# Recognition of the AbiEi antitoxin by a minibinder

A surface built largely from loops poses a mixed chemical problem: exposed peptide groups need hydrogen-bond partners, while charged side chains resist losing their water. The site on AbiEi, the transcriptional regulator and antitoxin of a type IV toxin–antitoxin system, was of this kind, with acidic residues and threonines set among a few nonpolar groups.

Target sequence: MADEVRYRDIVREVALDHFGYVTTRAAAAAGVPAVELPKLAARGGLENVAYGLYRVPDIPPHPFDQFAEALLRVGDGAYLHGESVLALLGLADVNARRIKVATPRRARPTLPPFIEVTRTRAGEDTTVYEGLESQCVADAILECRDQIETRRLNDAAKAAREQGLLTTHEWHRVRKELQS

Starting binder, 69 residues: MKYLKVEDASPELQEKVKELYKEVMGVENLDVKNVDVQNVAHLEKDPGLSKEEKEKTEKYVKELAEENR

Structure prediction before any mutation:
Amino acid sequence: MADEVRYRDIVREVALDHFGYVTTRAAAAAGVPAVELPKLAARGGLENVAYGLYRVPDIPPHPFDQFAEALLRVGDGAYLHGESVLALLGLADVNARRIKVATPRRARPTLPPFIEVTRTRAGEDTTVYEGLESQCVADAILECRDQIETRRLNDAAKAAREQGLLTTHEWHRVRKELQS
Amino acid sequence: MKYLKVEDASPELQEKVKELYKEVMGVENLDVKNVDVQNVAHLEKDPGLSKEEKEKTEKYVKELAEENR
Repeated sequence: MADEVRYRDIVREVALDHFGYVTTRAAAAAGVPAVELPKLAARGGLENVAYGLYRVPDIPPHPFDQFAEALLRVGDGAYLHGESVLALLGLADVNARRIKVATPRRARPTLPPFIEVTRTRAGEDTTVYEGLESQCVADAILECRDQIETRRLNDAAKAAREQGLLTTHEWHRVRKELQS
Repeated sequence: MKYLKVEDASPELQEKVKELYKEVMGVENLDVKNVDVQNVAHLEKDPGLSKEEKEKTEKYVKELAEENR
């Protein structure tokens, strides 16, 4: 009981930095034994979202929760790519039907249908947007050439440039490759 | 892991990052709320950066990491 209150407080602190989510690994790194997470979940202190993944239910939902969940469910090395980067950044008015996640690892087939996983090469350079691992927006825009109208991608590139998301070099490259 | 935020750095360092972004990203009035330290670190990979800009970026990333301890 006293240890449960202590562990619950630690887990909440971890989750506050991660959209209300906590993995078994992150909890252990913070001093909460893995066995304590199912106990907290059984008592209603955590929601078990997937194996080794929990959410603190009293942390308010955030519009980016689905992106965070998708990355955490895919696991180490996962990052957002393609139109999901545009959706995260509010570019090109993209409606995300599925969340596109790339990973260098073999993904398990037990993922929810809202997650679309593509395997990539190890060592691809990524960045972080909104606290989430992501393909850089220049590459995400160019990846979408076959899926999104060129006019919308040009608008996305302009907005990204205005927001400081594209270097001068990236801006010129994206515009050249979109033939804008 | 917790991603370090530029907005949590000192005003002096935030201004240095804003100047760097003006030089490299062409942005006059960067909103640091939208910038993680990892974003600044990613600039090092841009082939369009001069040697001086790359060295400045490396320096600021180190300073950002130190201020967030």

All structures and changes in binding described here came from computation, not experiment.

Initially, the binder's first helix ended against target residues 161–168, and its second lay along target residues 125–128. Each variant was compared with the best design so far, called the parent, and its edits were carried forward only if it improved on that design.

## Valine 27 to arginine

Arginine at this loop position left predicted binding about the same. Valine had rested against target Gly164; arginine kept that contact, reached target Gln163 and hydrogen-bonded to the backbone of target Glu162. The cost of ordering a long side chain may have offset these gains, and valine stayed.

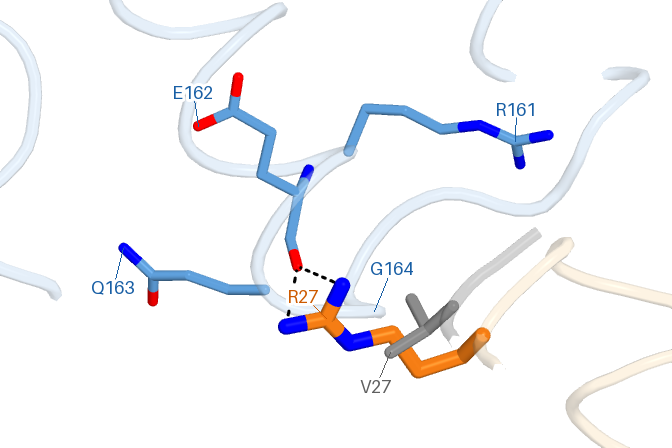
Valine 27 (gray) to arginine (orange), with target Arg161, Glu162, Gln163 and Gly164 in blue. Here and below, any dashes link polar atoms that lie close in one sampled model; the description keeps to bonds found in a majority of the models.

## Lysine 45 to tyrosine

With tyrosine here, the modelled interaction got weaker. The lysine, in the second helix, had formed a salt bridge with target Asp125, which a neutral ring could not reproduce. That loss was a plausible cause, although the variant could not be placed reliably.

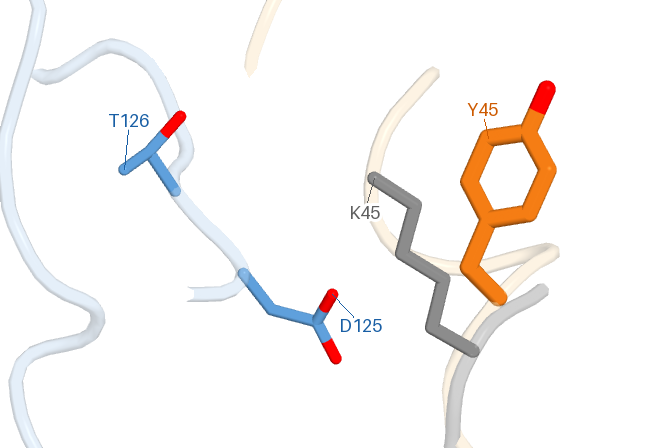
Lysine 45 to tyrosine, beside target Asp125 and Thr126.

## Lysine 45 to phenylalanine

The phenylalanine variant was also predicted to bind worse. Its pose was uncertain, but the similar result with and without a ring hydroxyl pointed to the missing positive charge opposite target Asp125.

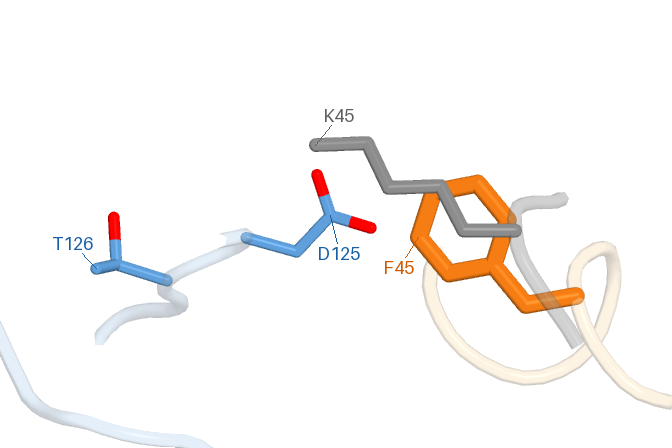
Lysine 45 to phenylalanine, with target Asp125 and Thr126.

## Tyrosine 3 to histidine

Histidine in the N-terminal loop was predicted to be tolerated, without benefit. Tyrosine had touched target Val128 and Gly131 and hydrogen-bonded to target Glu133. Histidine lay against target Val128 and Glu133, while binder Lys2 left target Asp17. A smaller polar ring apparently sufficed, but the parent kept tyrosine.

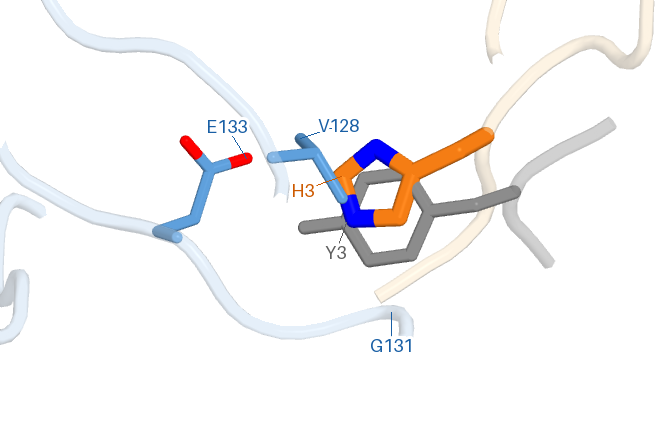
Tyrosine 3 to histidine, near target Val128, Gly131 and Glu133.

## Aspartate 46 to phenylalanine

Phenylalanine in the loop after the second helix was expected to reduce affinity sharply. Aspartate had hydrogen-bonded to target Thr167, despite lying near the like charge of target Glu170. No dependable pose emerged, but losing a small polar group seemed to outweigh any relief of repulsion.

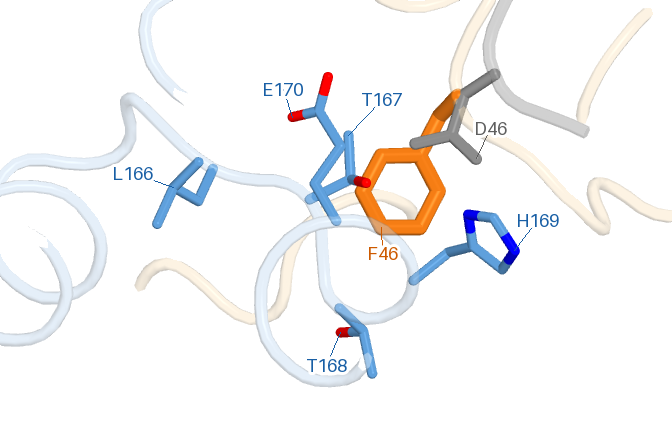
Aspartate 46 to phenylalanine, overlaid on the parent's pose beside target Thr167 and Glu170.

## Methionine 25 to valine, glycine 26 to lysine, histidine 42 to glutamine and aspartate 46 to glutamate

Together, these edits made predicted binding much weaker. Binder Met25 had lain across target residues 164–167, with the adjacent glycine at the interface's edge. Binder His42 and Asp46 had met target Thr127 and Thr167, respectively. The new arrangement was unresolved, and no single edit could be blamed.

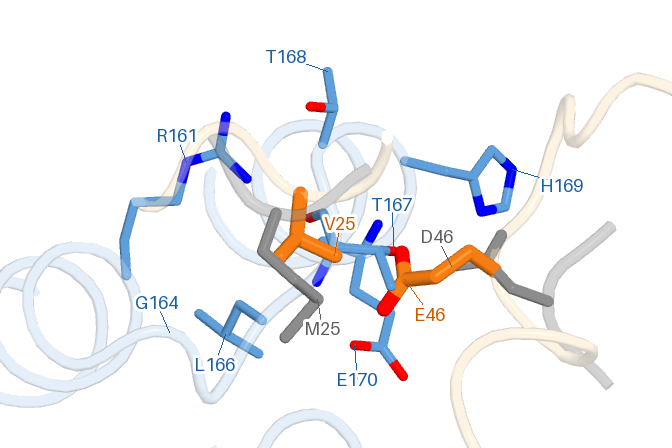
Methionine 25 to valine and aspartate 46 to glutamate, overlaid on the parent's pose near target Arg161, Gly164 and Thr167.

## Asparagine 39 to aspartate

Aspartate at this second-helix position was predicted to be severely damaging. Asparagine had hydrogen-bonded to target Thr127 and the backbone of target Val128. The edit preserved size but replaced a neutral hydrogen-bond donor with a negative charge, probably a poor match for an acidic surface. No trustworthy pose was available to confirm this.

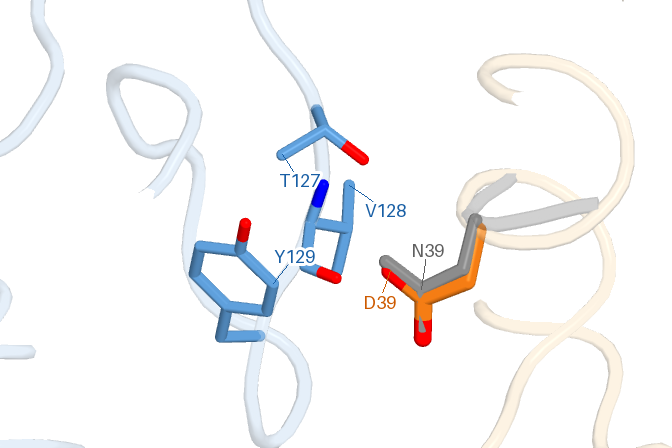
Asparagine 39 to aspartate, superposed on the parent's pose with target Thr127, Val128 and Tyr129.

## Tyrosine 3 to threonine, aspartate 36 to leucine, histidine 42 to serine and glycine 48 to isoleucine

This variant was predicted to bind worse. It removed the rings that had met target Val128, Gly131 and Thr127, and added hydrophobic groups at the peripheral loop positions 36 and 48. Lost packing may have contributed, but the geometry was uncertain and the effects inseparable.

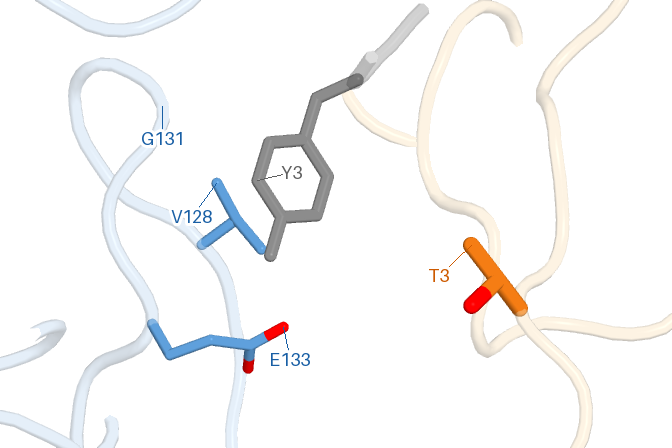
Tyrosine 3 to threonine, overlaid on the parent's pose near target Val128, Gly131 and Glu133.

## Lysine 45 to leucine

Leucine was expected to reduce affinity. Its placement was unclear, but an aliphatic group had now fared like the aromatic ones, strengthening the inference that target Asp125 favored a positive partner.

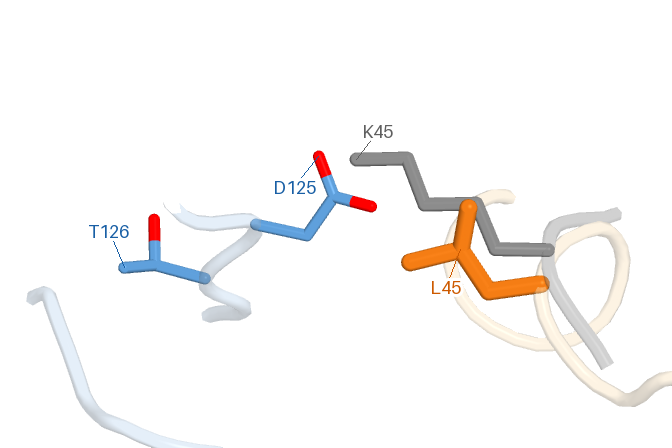
Lysine 45 to leucine, superposed on the parent's pose beside target Asp125 and Thr126.

## Tyrosine 3 to leucine, lysine 5 to tyrosine, glutamate 23 to serine and proline 47 to valine

The modelled interaction got far weaker with this combination. Binder Tyr3 had engaged target Val128, Gly131 and Glu133, and binder Pro47 had leaned on target His169; the other edited residues had made no lasting contact. Without a credible pose, lost packing could not be distinguished from altered loop shape.

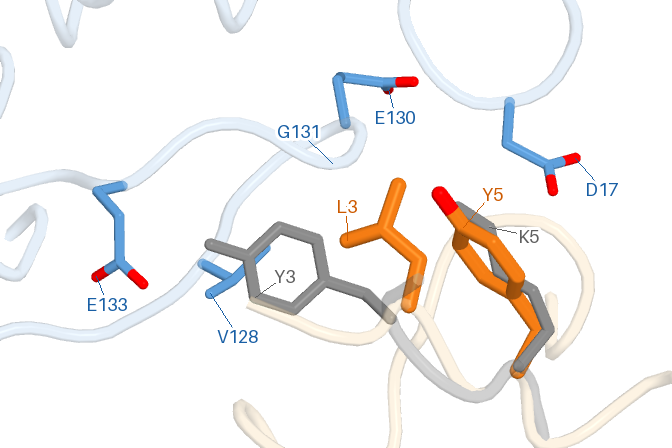
Tyrosine 3 to leucine and lysine 5 to tyrosine, overlaid on the parent's pose with target Asp17, Val128, Glu130 and Glu133.

## Glutamine 38 to histidine

Histidine in this second-helix position was expected to enhance affinity greatly, and the variant became the parent. Both side chains lay against target Val128, but the binder shifted. Binder Tyr3 moved from target Val128 to Glu130, binder Tyr21 reached target Gly164, and binder Met25 settled against target Arg161. Binder Val24 gave up packing against target Thr167 and a backbone-to-backbone hydrogen bond with target Thr168. The flat imidazole may have favored a better seating of the whole interface.

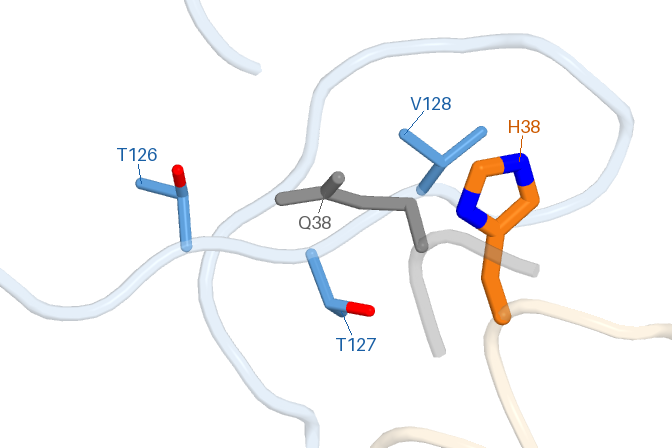
Glutamine 38 to histidine, beside target Thr126, Thr127 and Val128.

## Tyrosine 3 to glutamate

Predicted binding was far weaker with glutamate. Tyrosine had covered target Glu130 and Gly131, whereas glutamate held only the glycine, adding a hydrogen bond to its backbone. New contacts from binder Met25, Leu43 and Asp46 to target Thr167 did not compensate. Replacing a ring with a carboxylate near target Glu130 probably both removed packing and introduced repulsion.

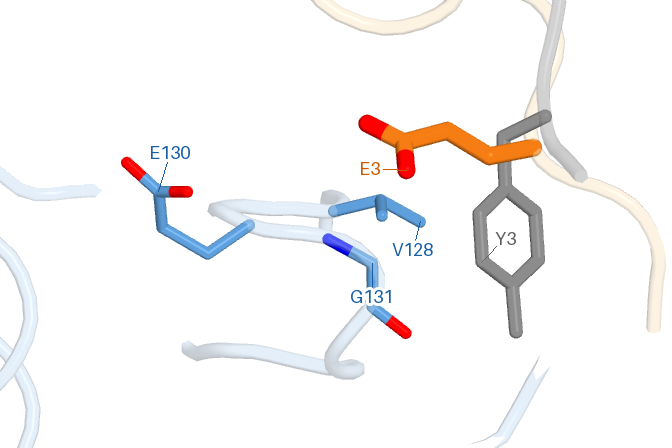
Tyrosine 3 to glutamate, with the parent overlaid on the new pose near target Val128, Glu130 and Gly131.

## Tyrosine 3 to phenylalanine, valine 24 to aspartate, leucine 30 to glycine and histidine 38 to phenylalanine

These edits were predicted to be highly damaging. Rings remained at binder positions 3 and 38 but lost their polar atoms. Binder position 24, whose backbone had bonded to target Thr168, acquired a charge, and the glycine may have loosened a loop. The complex was too uncertain to reveal which mattered.

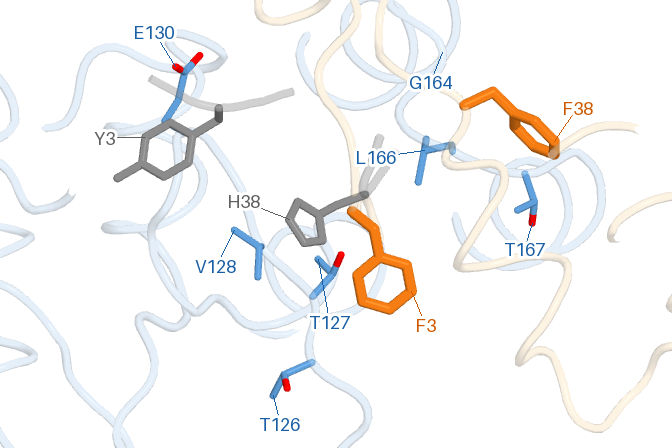
Histidine 38 and tyrosine 3, each to phenylalanine, overlaid on the parent's pose near target Thr127, Val128 and Glu130.

## Asparagine 34 to threonine

Threonine in the loop before the second helix was predicted to be advantageous and was carried forward. Asparagine had lacked a stable partner, whereas threonine nestled against target Gln163 and hydrogen-bonded to its backbone. Binder Val35 reached target Gly164, and binder Asn39 engaged target Leu165 and the Val128 backbone, although binder His42 left target Cys136. The branched side chain may have steadied the loop.

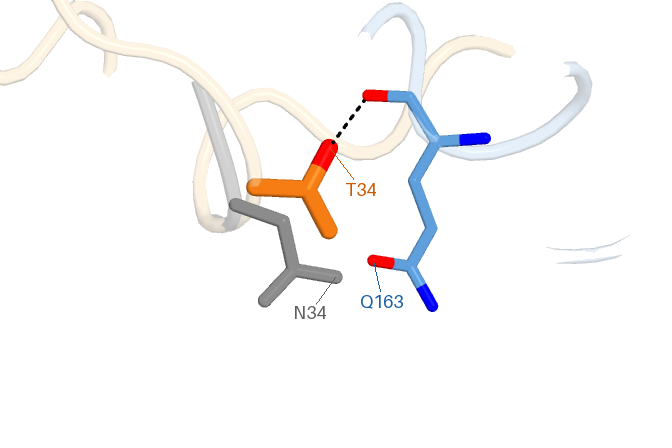
Asparagine 34 to threonine, beside target Gln163.

## Tyrosine 21 to phenylalanine, leucine 30 to proline, aspartate 36 to asparagine and histidine 38 to leucine

This variant was predicted to bind much worse. In a shifted pose, binder Leu38 and Asn36 touched target Val128, and the first helix gained contacts with target Leu166 and Thr167. However, binder residues 3, 21 and 25 lost their packing against target Gly131, Gly164 and Arg161, respectively, and a salt bridge between binder Lys5 and target Glu130 broke. The proline found no steady partner. The rearrangement could not be traced to one edit.

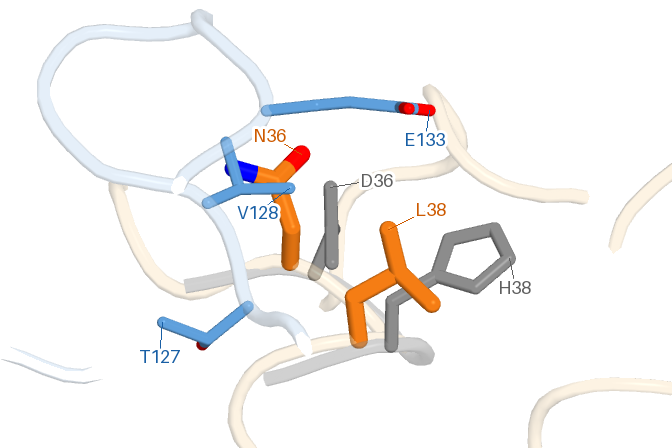
Histidine 38 to leucine and aspartate 36 to asparagine, with the parent overlaid on the new pose near target Thr127, Val128 and Glu133.

## Valine 35 to threonine

Threonine at this loop position left the modelled interaction essentially unchanged, so valine stayed. The contact with target Gly164 disappeared, as did binder Thr34's hold on target Gln163 and binder Asn39's bond to target Val128. Binder Met25 gained target Leu166. The contacts did not readily explain the neutral result, and cautioned against crediting Thr34's earlier benefit to its hydrogen bond alone.

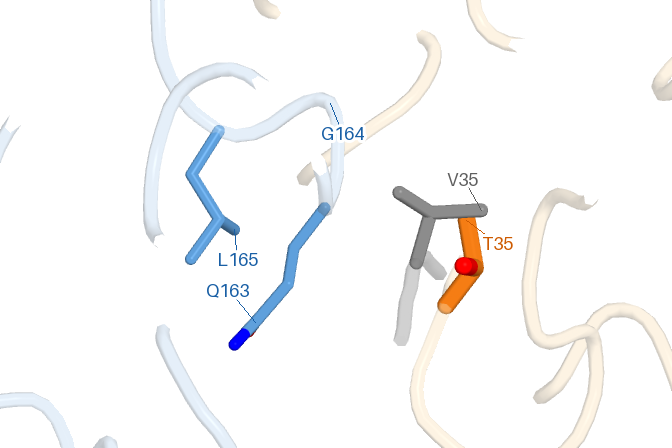
Valine 35 to threonine, near target Gln163, Gly164 and Leu165.

## Lysine 5 to tyrosine, valine 35 to threonine, histidine 38 to phenylalanine and aspartate 46 to glutamine

A large loss of affinity was expected from this set. It removed the charge paired with target Glu130, the imidazole on target Val128 and the carboxylate bonded to the backbone of target Thr168. Since the edit at position 35 had been tolerated alone, suspicion fell on the others or their combination, though the pose remained undetermined.

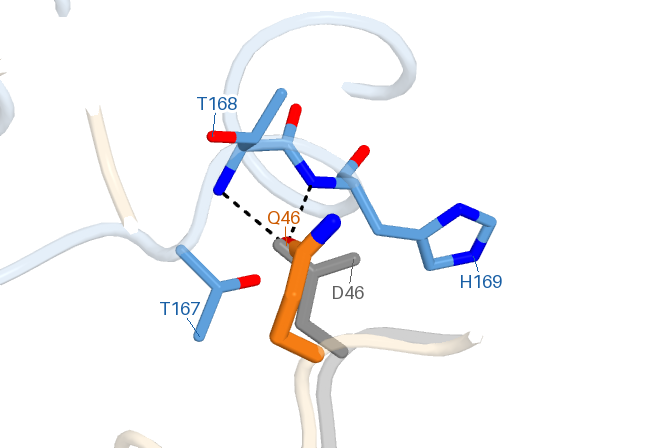
Aspartate 46 to glutamine, beside target Thr167, Thr168 and His169.

## Methionine 25 to glutamine, asparagine 39 to threonine, threonine 57 to valine and glutamate 58 to lysine

Predicted binding was stronger, and all these edits were kept. Binder Gln25 retained methionine's backbone hydrogen bond to target Arg161. It traded packing on target Arg161 and Gly164 for contact with target Thr167 and side-chain hydrogen bonds to target Arg161 and the Thr168 backbone. Binder Thr39 stayed against target Leu165 without bonding to target Val128, and binder Lys5 lost its salt bridge. Binder positions 57 and 58, in the third helix, had no persistent contact before or after. The glutamine amide offered a plausible explanation, but was never tested alone.

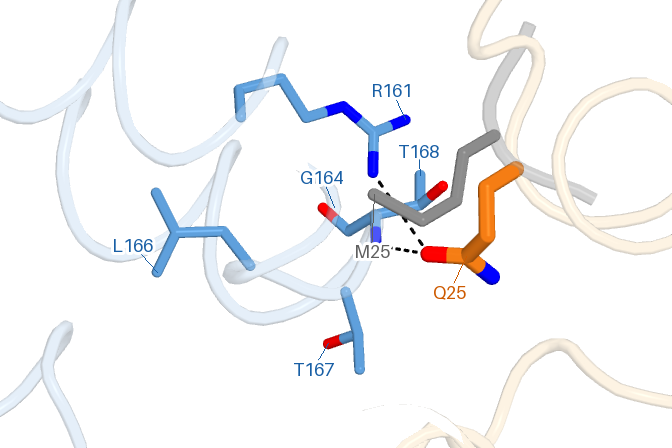
Methionine 25 to glutamine, among target Arg161, Gly164, Thr167 and Thr168.

## What the predictions favored

That variant was the best overall, with predicted binding far stronger than at the start and a confidently modelled interface. It carried Gln25, Thr34, His38, Thr39, Val57 and Lys58.

Final binder: MKYLKVEDASPELQEKVKELYKEVQGVENLDVKTVDVHTVAHLEKDPGLSKEEKEKVKKYVKELAEENR

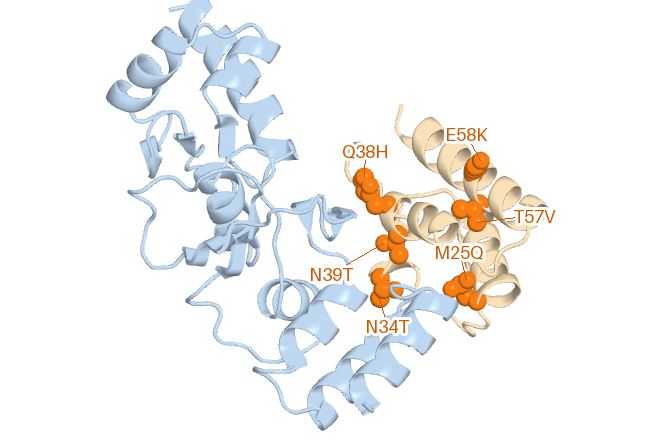
The final complex, with the target pale blue, the binder pale orange and side chains that differ from the start as orange spheres.

The predictions favored a binder that spanned the target segments 125–131 and 161–170 with rings and neutral hydrogen-bonding groups. The clearest evidence supported histidine at binder position 38, against target Val128, and threonine at 34, beside target Gln163. Glutamine at 25, bridging target Arg161 and Thr168, and threonine at 39, on target Leu165, were supported only as part of a group. Worth retaining were a polar ring at binder position 3, a small polar residue such as aspartate at 46, and lysine at 45, although its salt bridge was not among the final contacts.

The predictions disfavored negative charge at binder positions 3 and 39, uncharged aromatic or aliphatic groups at 45, and a bulky nonpolar ring at 46. Phenylalanine and leucine at 38 appeared only in combinations predicted to be damaging, so they too warranted caution.